# Nanobody contacts with a Zobellviridae gamma-glutamylcyclotransferase

The starting design is a 122-residue nanobody (VHH) with no reliably predicted position on its target, a gamma-glutamylcyclotransferase from an unclassified member of the Zobellviridae. Nothing here is measured in a laboratory: structures and outcomes alike are computed predictions.

Target sequence, possibly a single domain: MHKLIAVYGSLREGLHNHCVLNGAEKVGNTIIKGWDMFSLGGFPYVLKGEGDVVIEVYKVDNSDTLEDLDCLEGYPTFYDRVDDLDTEFGKASMYFMHNHYTVGNPAVESGDWFDYTTNGGR

Starting nanobody: QVQLQESGGGLVQAGGSLRLSCAASGTFSSLNSMGWYRQAPGKEREFVATINSVGFTLYADSVKGRFTISRDNAKNTVYLQMNSLKPEDTAVYYCAVGRGFLTPRARYYDYWGQGTQVTVSS

Backbone model:
Amino acid sequence: MHKLIAVYGSLREGLHNHCVLNGAEKVGNTIIKGWDMFSLGGFPYVLKGEGDVVIEVYKVDNSDTLEDLDCLEGYPTFYDRVDDLDTEFGKASMYFMHNHYTVGNPAVESGDWFDYTTNGGR
Amino acid sequence: QVQLQESGGGLVQAGGSLRLSCAASGTFSSLNSMGWYRQAPGKEREFVATINSVGFTLYADSVKGRFTISRDNAKNTVYLQMNSLKPEDTAVYYCAVGRGFLTPRARYYDYWGQGTQVTVSS
Repeated sequence: MHKLIAVYGSLREGLHNHCVLNGAEKVGNTIIKGWDMFSLGGFPYVLKGEGDVVIEVYKVDNSDTLEDLDCLEGYPTFYDRVDDLDTEFGKASMYFMHNHYTVGNPAVESGDWFDYTTNGGR
Repeated sequence: QVQLQESGGGLVQAGGSLRLSCAASGTFSSLNSMGWYRQAPGKEREFVATINSVGFTLYADSVKGRFTISRDNAKNTVYLQMNSLKPEDTAVYYCAVGRGFLTPRARYYDYWGQGTQVTVSS
């Protein structure tokens, strides 16, 4: 059995936490609607909203890797997780933050964290 | 490239208090959590507390209500206020910094201090 994991931040290919996916198969890149991205400086978060978020989707079939992801993300204390995110690749899990930690953080208007951090995007 | 310097350890009577400090120097771009572990003679190193860059905390059950972790992001310094100390708290206390967002797992802490001794007499 496997779980699709949607990632938008430090777990993305080329970023510093990608290795926690432990070589999981990349299914593809896509854009999801209904989420807004914000910066906490060195990493982003998303919350339900009106925007678009660029994601990568990975097929994770190892329970140790799933546990490592929850542990890395500080779930459920820091990030929460949605497990029924609709993507063109199927239902996926994605880590997000609740509204109570939103005030004063810069928006990442493009919803693309890789571009924001590596190419000076917005 | 990160160096950690603990301070504030010492000898205290049971019921007393100590405040540990740990200053981090060096390059911090991928680092987020700062935390404390301890190791008593003949025992494995155990998690005590951690705090992330935005102020979320996690405590081991054995210290909840007695210990308080805090940090000063401008000084890259983490503190552990230890109240109501017990002989069982006697250990070398280690500061750790790493990439995890809020986790008790030691493998997500990339840098470790040399430790400071805390001794609680009965």

Numbering runs sequentially along each chain rather than by an antibody scheme. All substitutions are in the nanobody, and each mutant is built on and compared with the baseline, the best design up to that point.

## Sites across the three CDRs

Phe56Tyr + Arg105His alters a CDR2 and a CDR3 residue, neither with assignable contacts. The mutant ranks lower. It too lacks a dependable pose, so contacts offer no explanation.

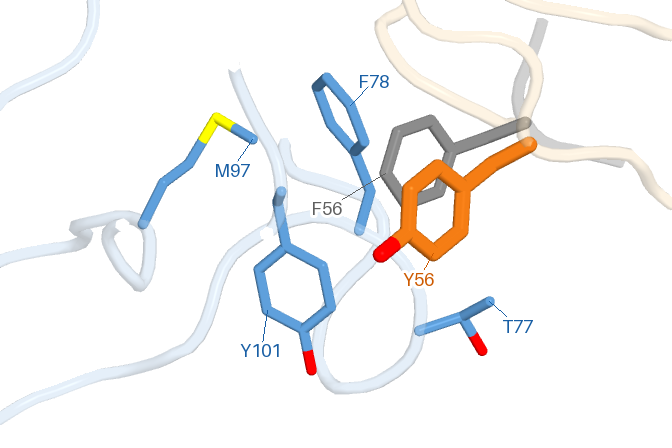
Phe56Tyr near target Thr77, Phe78 and Tyr101, with the old side chain gray, the new one orange and target residues blue. Dashes in these pictures mark polar contacts in a single prediction; the discussion ignores those that don't recur across predictions.

Arg99Lys + Arg105Gly replaces two CDR3 arginines whose partners are likewise unknown. The ranking is essentially unchanged, and the nanobody's placement stays uncertain.

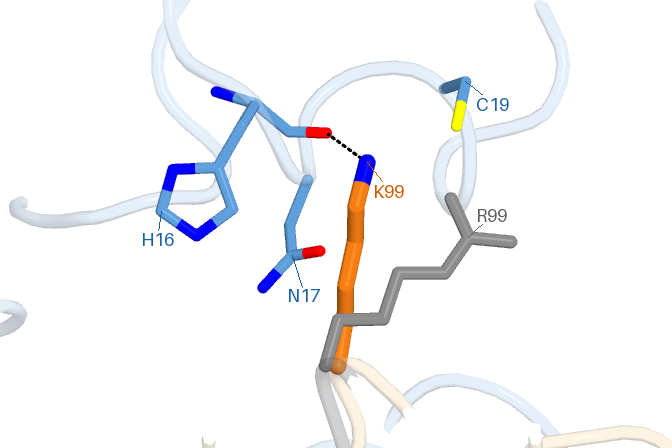
Arg99Lys with target His16, Asn17 and Cys19.

Ser30Asn changes a CDR1 serine with no established contact. This mutant ranks about level with the baseline and is not kept, although Asn30 lies against target His16 and hydrogen-bonds to it.

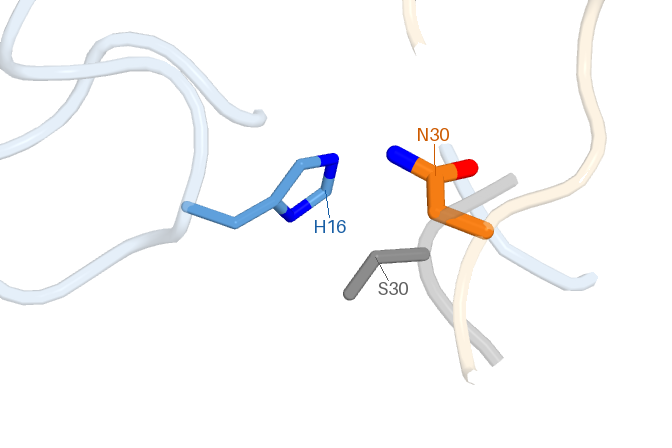
Ser30Asn beside target His16.

Tyr108Phe removes the hydroxyl from a CDR3 tyrosine, also without defined partners. The mutant ranks far higher and becomes the baseline. The nanobody now has a credible pose, with Phe108 against the helical target residues Val20, Asp68, Cys71 and Leu72. This largely nonpolar patch probably suits a plain ring better than one whose hydroxyl would need a partner when buried.

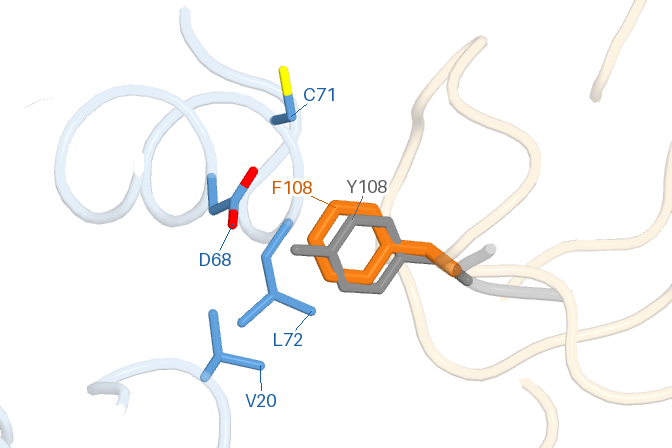
Tyr108Phe with target Val20, Asp68, Cys71 and Leu72.

## CDR2 and CDR3 against the target's loops and helices

Leu102Arg puts a charge in place of a CDR3 leucine that rests on target loop residues Thr77 and Phe78. The result ranks far lower. No reliable pose survives, plausibly because arginine is a poor replacement for a compact hydrophobic contact.

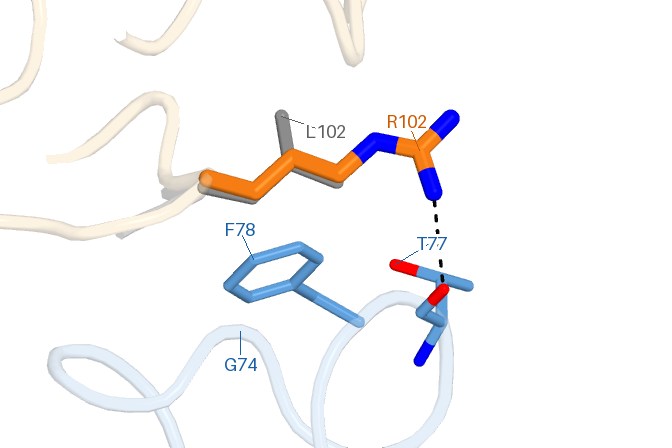
Leu102Arg with target Gly74, Thr77 and Phe78.

In Asn52Ala + Arg107Ser, the CDR2 asparagine only grazes target Phe78, while the CDR3 arginine forms a salt bridge with target Asp68. The pair ranks much lower, and the placement becomes uncertain. Losing the salt bridge is a likely cause, though neither substitution is tested alone.

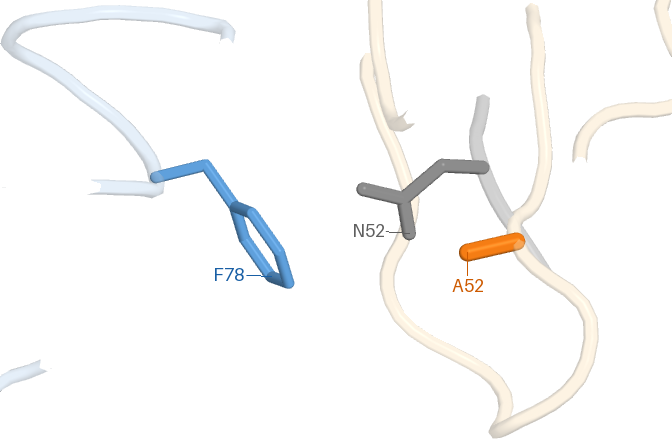
Asn52Ala beside target Phe78.

Asn52Tyr + Arg107Asn changes the same residues, enlarging the one near target Phe78 and neutralizing the partner of target Asp68. It also ranks far below the baseline, without a settled pose. Both mutants lose Arg107, which points to its charge, but position 52 might equally tolerate neither a smaller nor a larger residue.

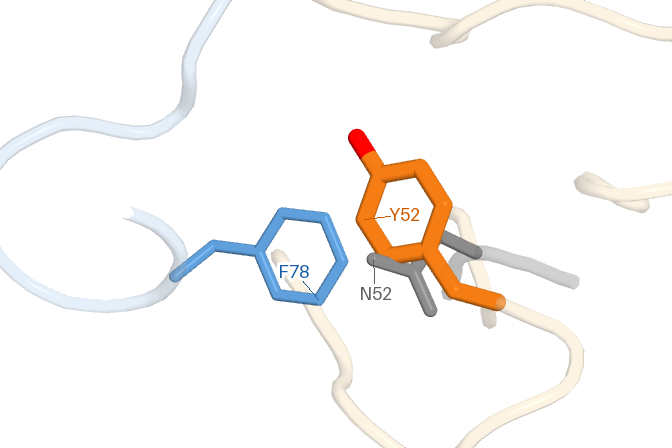
Asn52Tyr beside target Phe78.

Gly100Arg adds a long, charged side chain where CDR3 brushes target Leu72. The ranking falls steeply, and the complex loses its definition. There may be no room here, or the loop may need a backbone shape that glycine adopts most easily.

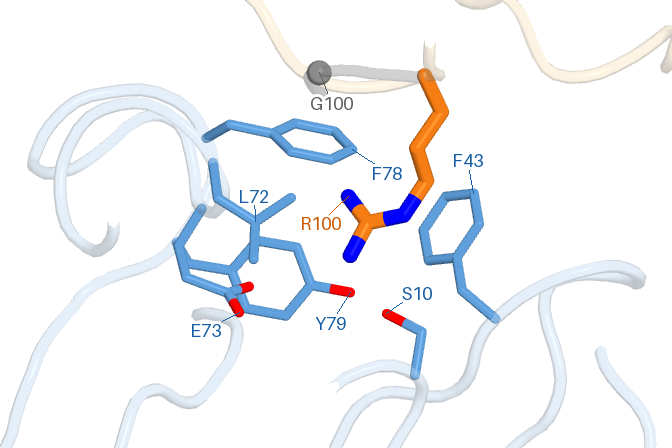
Gly100Arg among target Phe43, Leu72, Glu73 and Tyr79.

Thr57Pro + Phe101Pro introduces a proline into each of CDR2 and CDR3. Thr57 lightly touches target Thr77, whereas Phe101 nestles among target Phe43, Leu72, Glu73, Phe78 and Tyr79 and makes a backbone-to-backbone hydrogen bond with Leu72. The mutant ranks lower.

Pro57 has no steady contact. Pro101 keeps the same neighbors but not the hydrogen bond, consistent with proline's lack of an amide hydrogen. Elsewhere, nanobody Arg99 gains contact with target His16, and nanobody Leu102 trades its packing on target Thr77 for a backbone bond to target Gly74. Losing the ring and bond at 101 may outweigh these gains, although Pro57 could contribute.

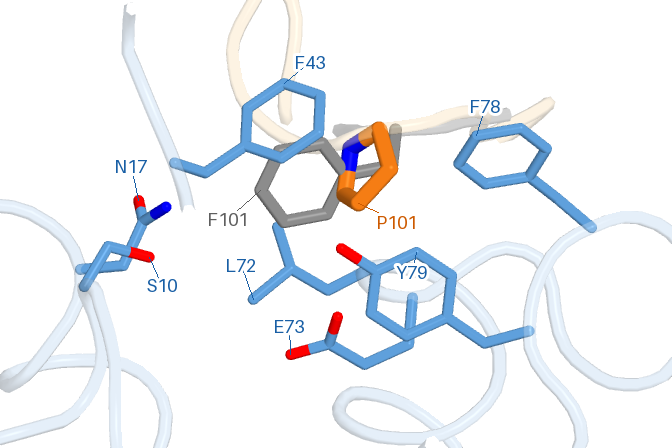
Phe101Pro among target Phe43, Leu72, Glu73, Phe78 and Tyr79.

Gly100Met gives the glycine next to target Leu72 a flexible, nonpolar side chain. This mutant ranks far lower and cannot be placed with confidence. Since methionine fares like arginine, space or backbone geometry is a likelier constraint than charge.

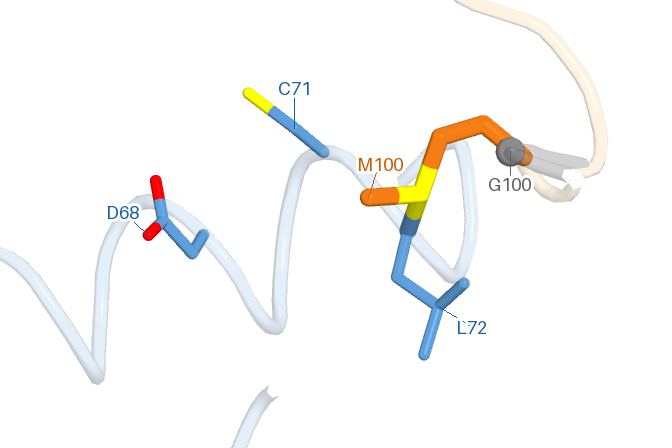
Gly100Met with target Asp68, Cys71 and Leu72.

Phe56Val + Arg99Asp shrinks a CDR2 ring lying on target Thr77, Phe78 and Tyr101, and reverses the charge of a CDR3 residue touching target Asn17. The mutant ranks well below the baseline, and its pose dissolves. Reduced hydrophobic coverage or a new negative charge facing an acidic surface could each be responsible.

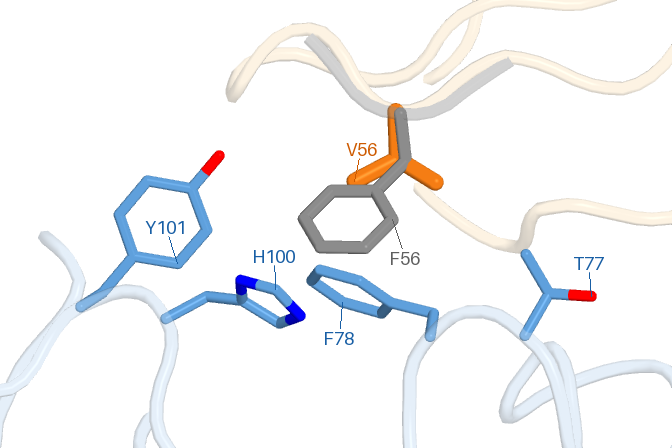
Phe56Val laid onto the baseline's pose, with target Thr77, Phe78 and Tyr101.

Val54Asp + Phe101Asp makes two hydrophobic residues acidic. Val54, in CDR2, contacts target Phe78 and Tyr101 and hydrogen-bonds to the latter through its backbone, while Phe101 occupies the site around target Phe43, Leu72 and Glu73. The combination ranks far lower. No trustworthy pose remains, probably because carboxylates are costly to bury against aromatic rings, especially near a glutamate.

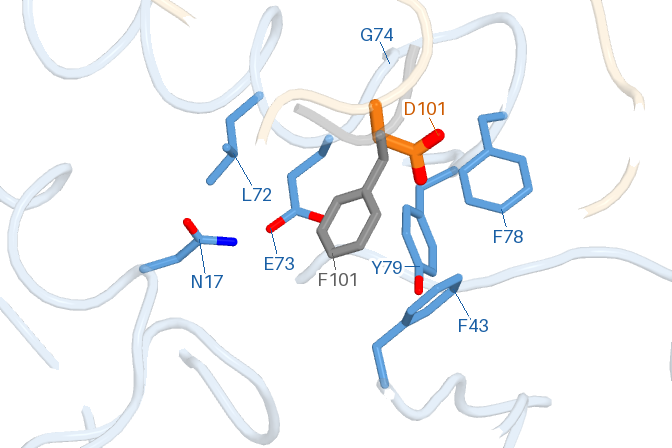
Phe101Asp laid onto the baseline's pose, with target Phe43, Leu72, Glu73, Phe78 and Tyr79.

## CDR1 and the later part of CDR3

Asn32Pro + Ala106Glu changes a CDR1 residue that lies on target Phe43 and a CDR3 residue with no persistent contact. The mutant ranks far higher, and both substitutions enter the baseline. Pro32 still meets Phe43 and Glu106 gains no steady partner, so the contacts do not explain the rise. Proline might stiffen CDR1 or suit the aromatic ring better, but the credit belongs to the pair.

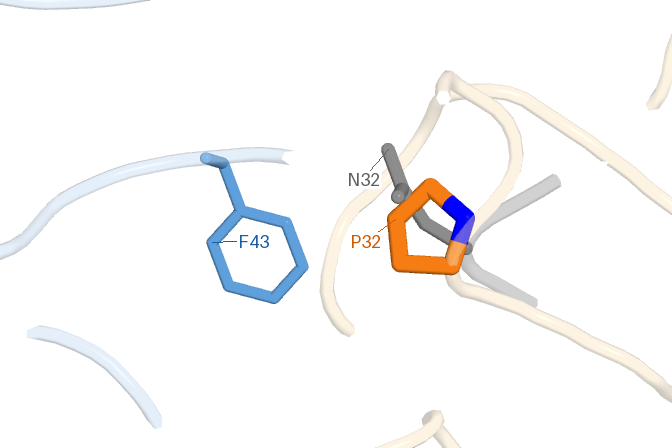
Asn32Pro beside target Phe43.

Gly100Ser + Phe108Ser places serines at the glycine skimming target Leu72 and at the ring covering target Val20, Asp68, Cys71 and Leu72. The mutant ranks much lower and has no secure pose. Serine presumably leaves the nonpolar patch uncovered, and even a small side chain may disturb position 100.

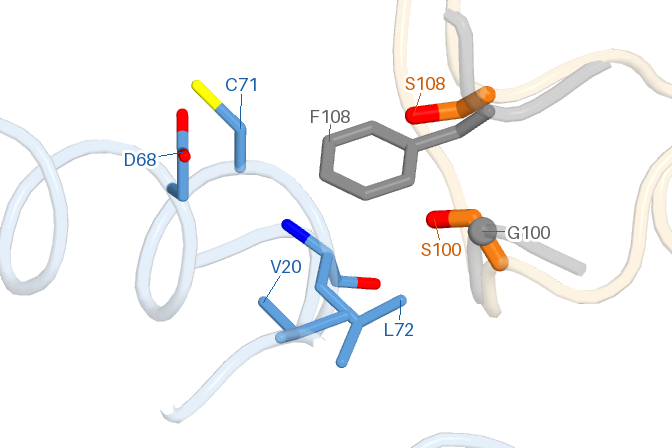
Gly100Ser + Phe108Ser laid onto the baseline's pose, with target Val20, Asp68, Cys71 and Leu72.

In Ser30Asn + Arg105Lys, the serine now touches target His16, and the arginine leans on target Cys71 while pairing with target Asp68. This mutant ranks higher and is carried forward. Asn30 keeps the His16 contact and adds a hydrogen bond from its backbone. Lys105 stays on Cys71 and bridges to both target Glu67 and Asp68, and nanobody Arg99 picks up contact with target Asn17. The extra salt bridge may help. Ser30Asn alone made little difference in the starting design, but that does not exclude a role here.

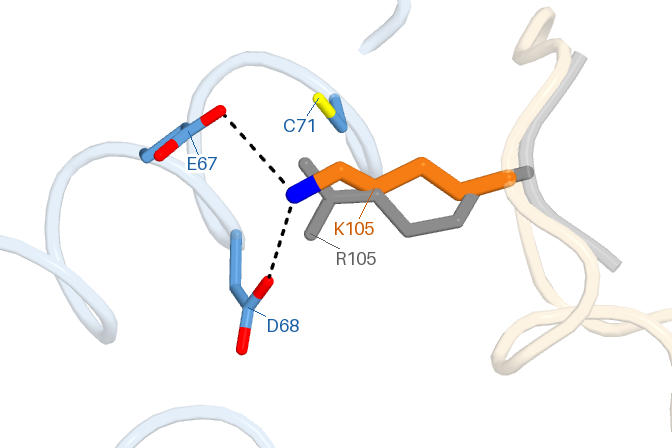
Arg105Lys with target Glu67, Asp68 and Cys71.

## The assembled interface

The best design overall carries Ser30Asn + Asn32Pro + Arg105Lys + Ala106Glu + Tyr108Phe. It ranks far higher than the start and has a confidently predicted interface.

Final nanobody: QVQLQESGGGLVQAGGSLRLSCAASGTFSNLPSMGWYRQAPGKEREFVATINSVGFTLYADSVKGRFTISRDNAKNTVYLQMNSLKPEDTAVYYCAVGRGFLTPKERFYDYWGQGTQVTVSS

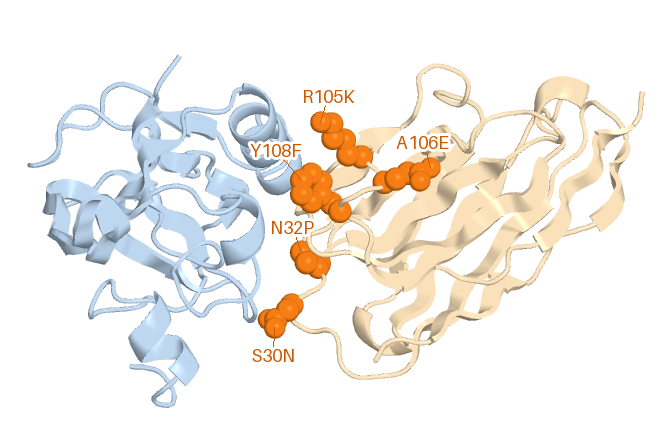
The whole final complex, with the target pale blue, the nanobody pale orange and side chains that differ from the start as orange spheres.

## What this target wants from a binder

The predictions favor a hydrophobic core supplied mainly by CDR3. It needs phenylalanine at 108 against target Val20, Cys71 and Leu72, leucine at 102 on target Thr77 and Phe78, and glycine at 100. Phe101 appears well suited to the site between target Phe43, Leu72 and Phe78, with its backbone free to hydrogen-bond. From CDR2, nonpolar Val54 and Phe56 further cover target Phe78.

Around this core, the modelled interface favors positive side chains at 105 and 107, facing target Glu67 and Asp68. Asn30 and Arg99 meet target His16, and Pro32 rests on target Phe43. Support for these, as for Glu106 and positions 54, 56 and 101, comes from combined substitutions.

The predictions argue most directly against tyrosine at 108, arginine at 102 and bulky side chains at 100. Less certainly, they disfavor acids at 54, 99 or 101, small residues at 56 or 108, proline at 57 or 101, and loss of the charge at 107.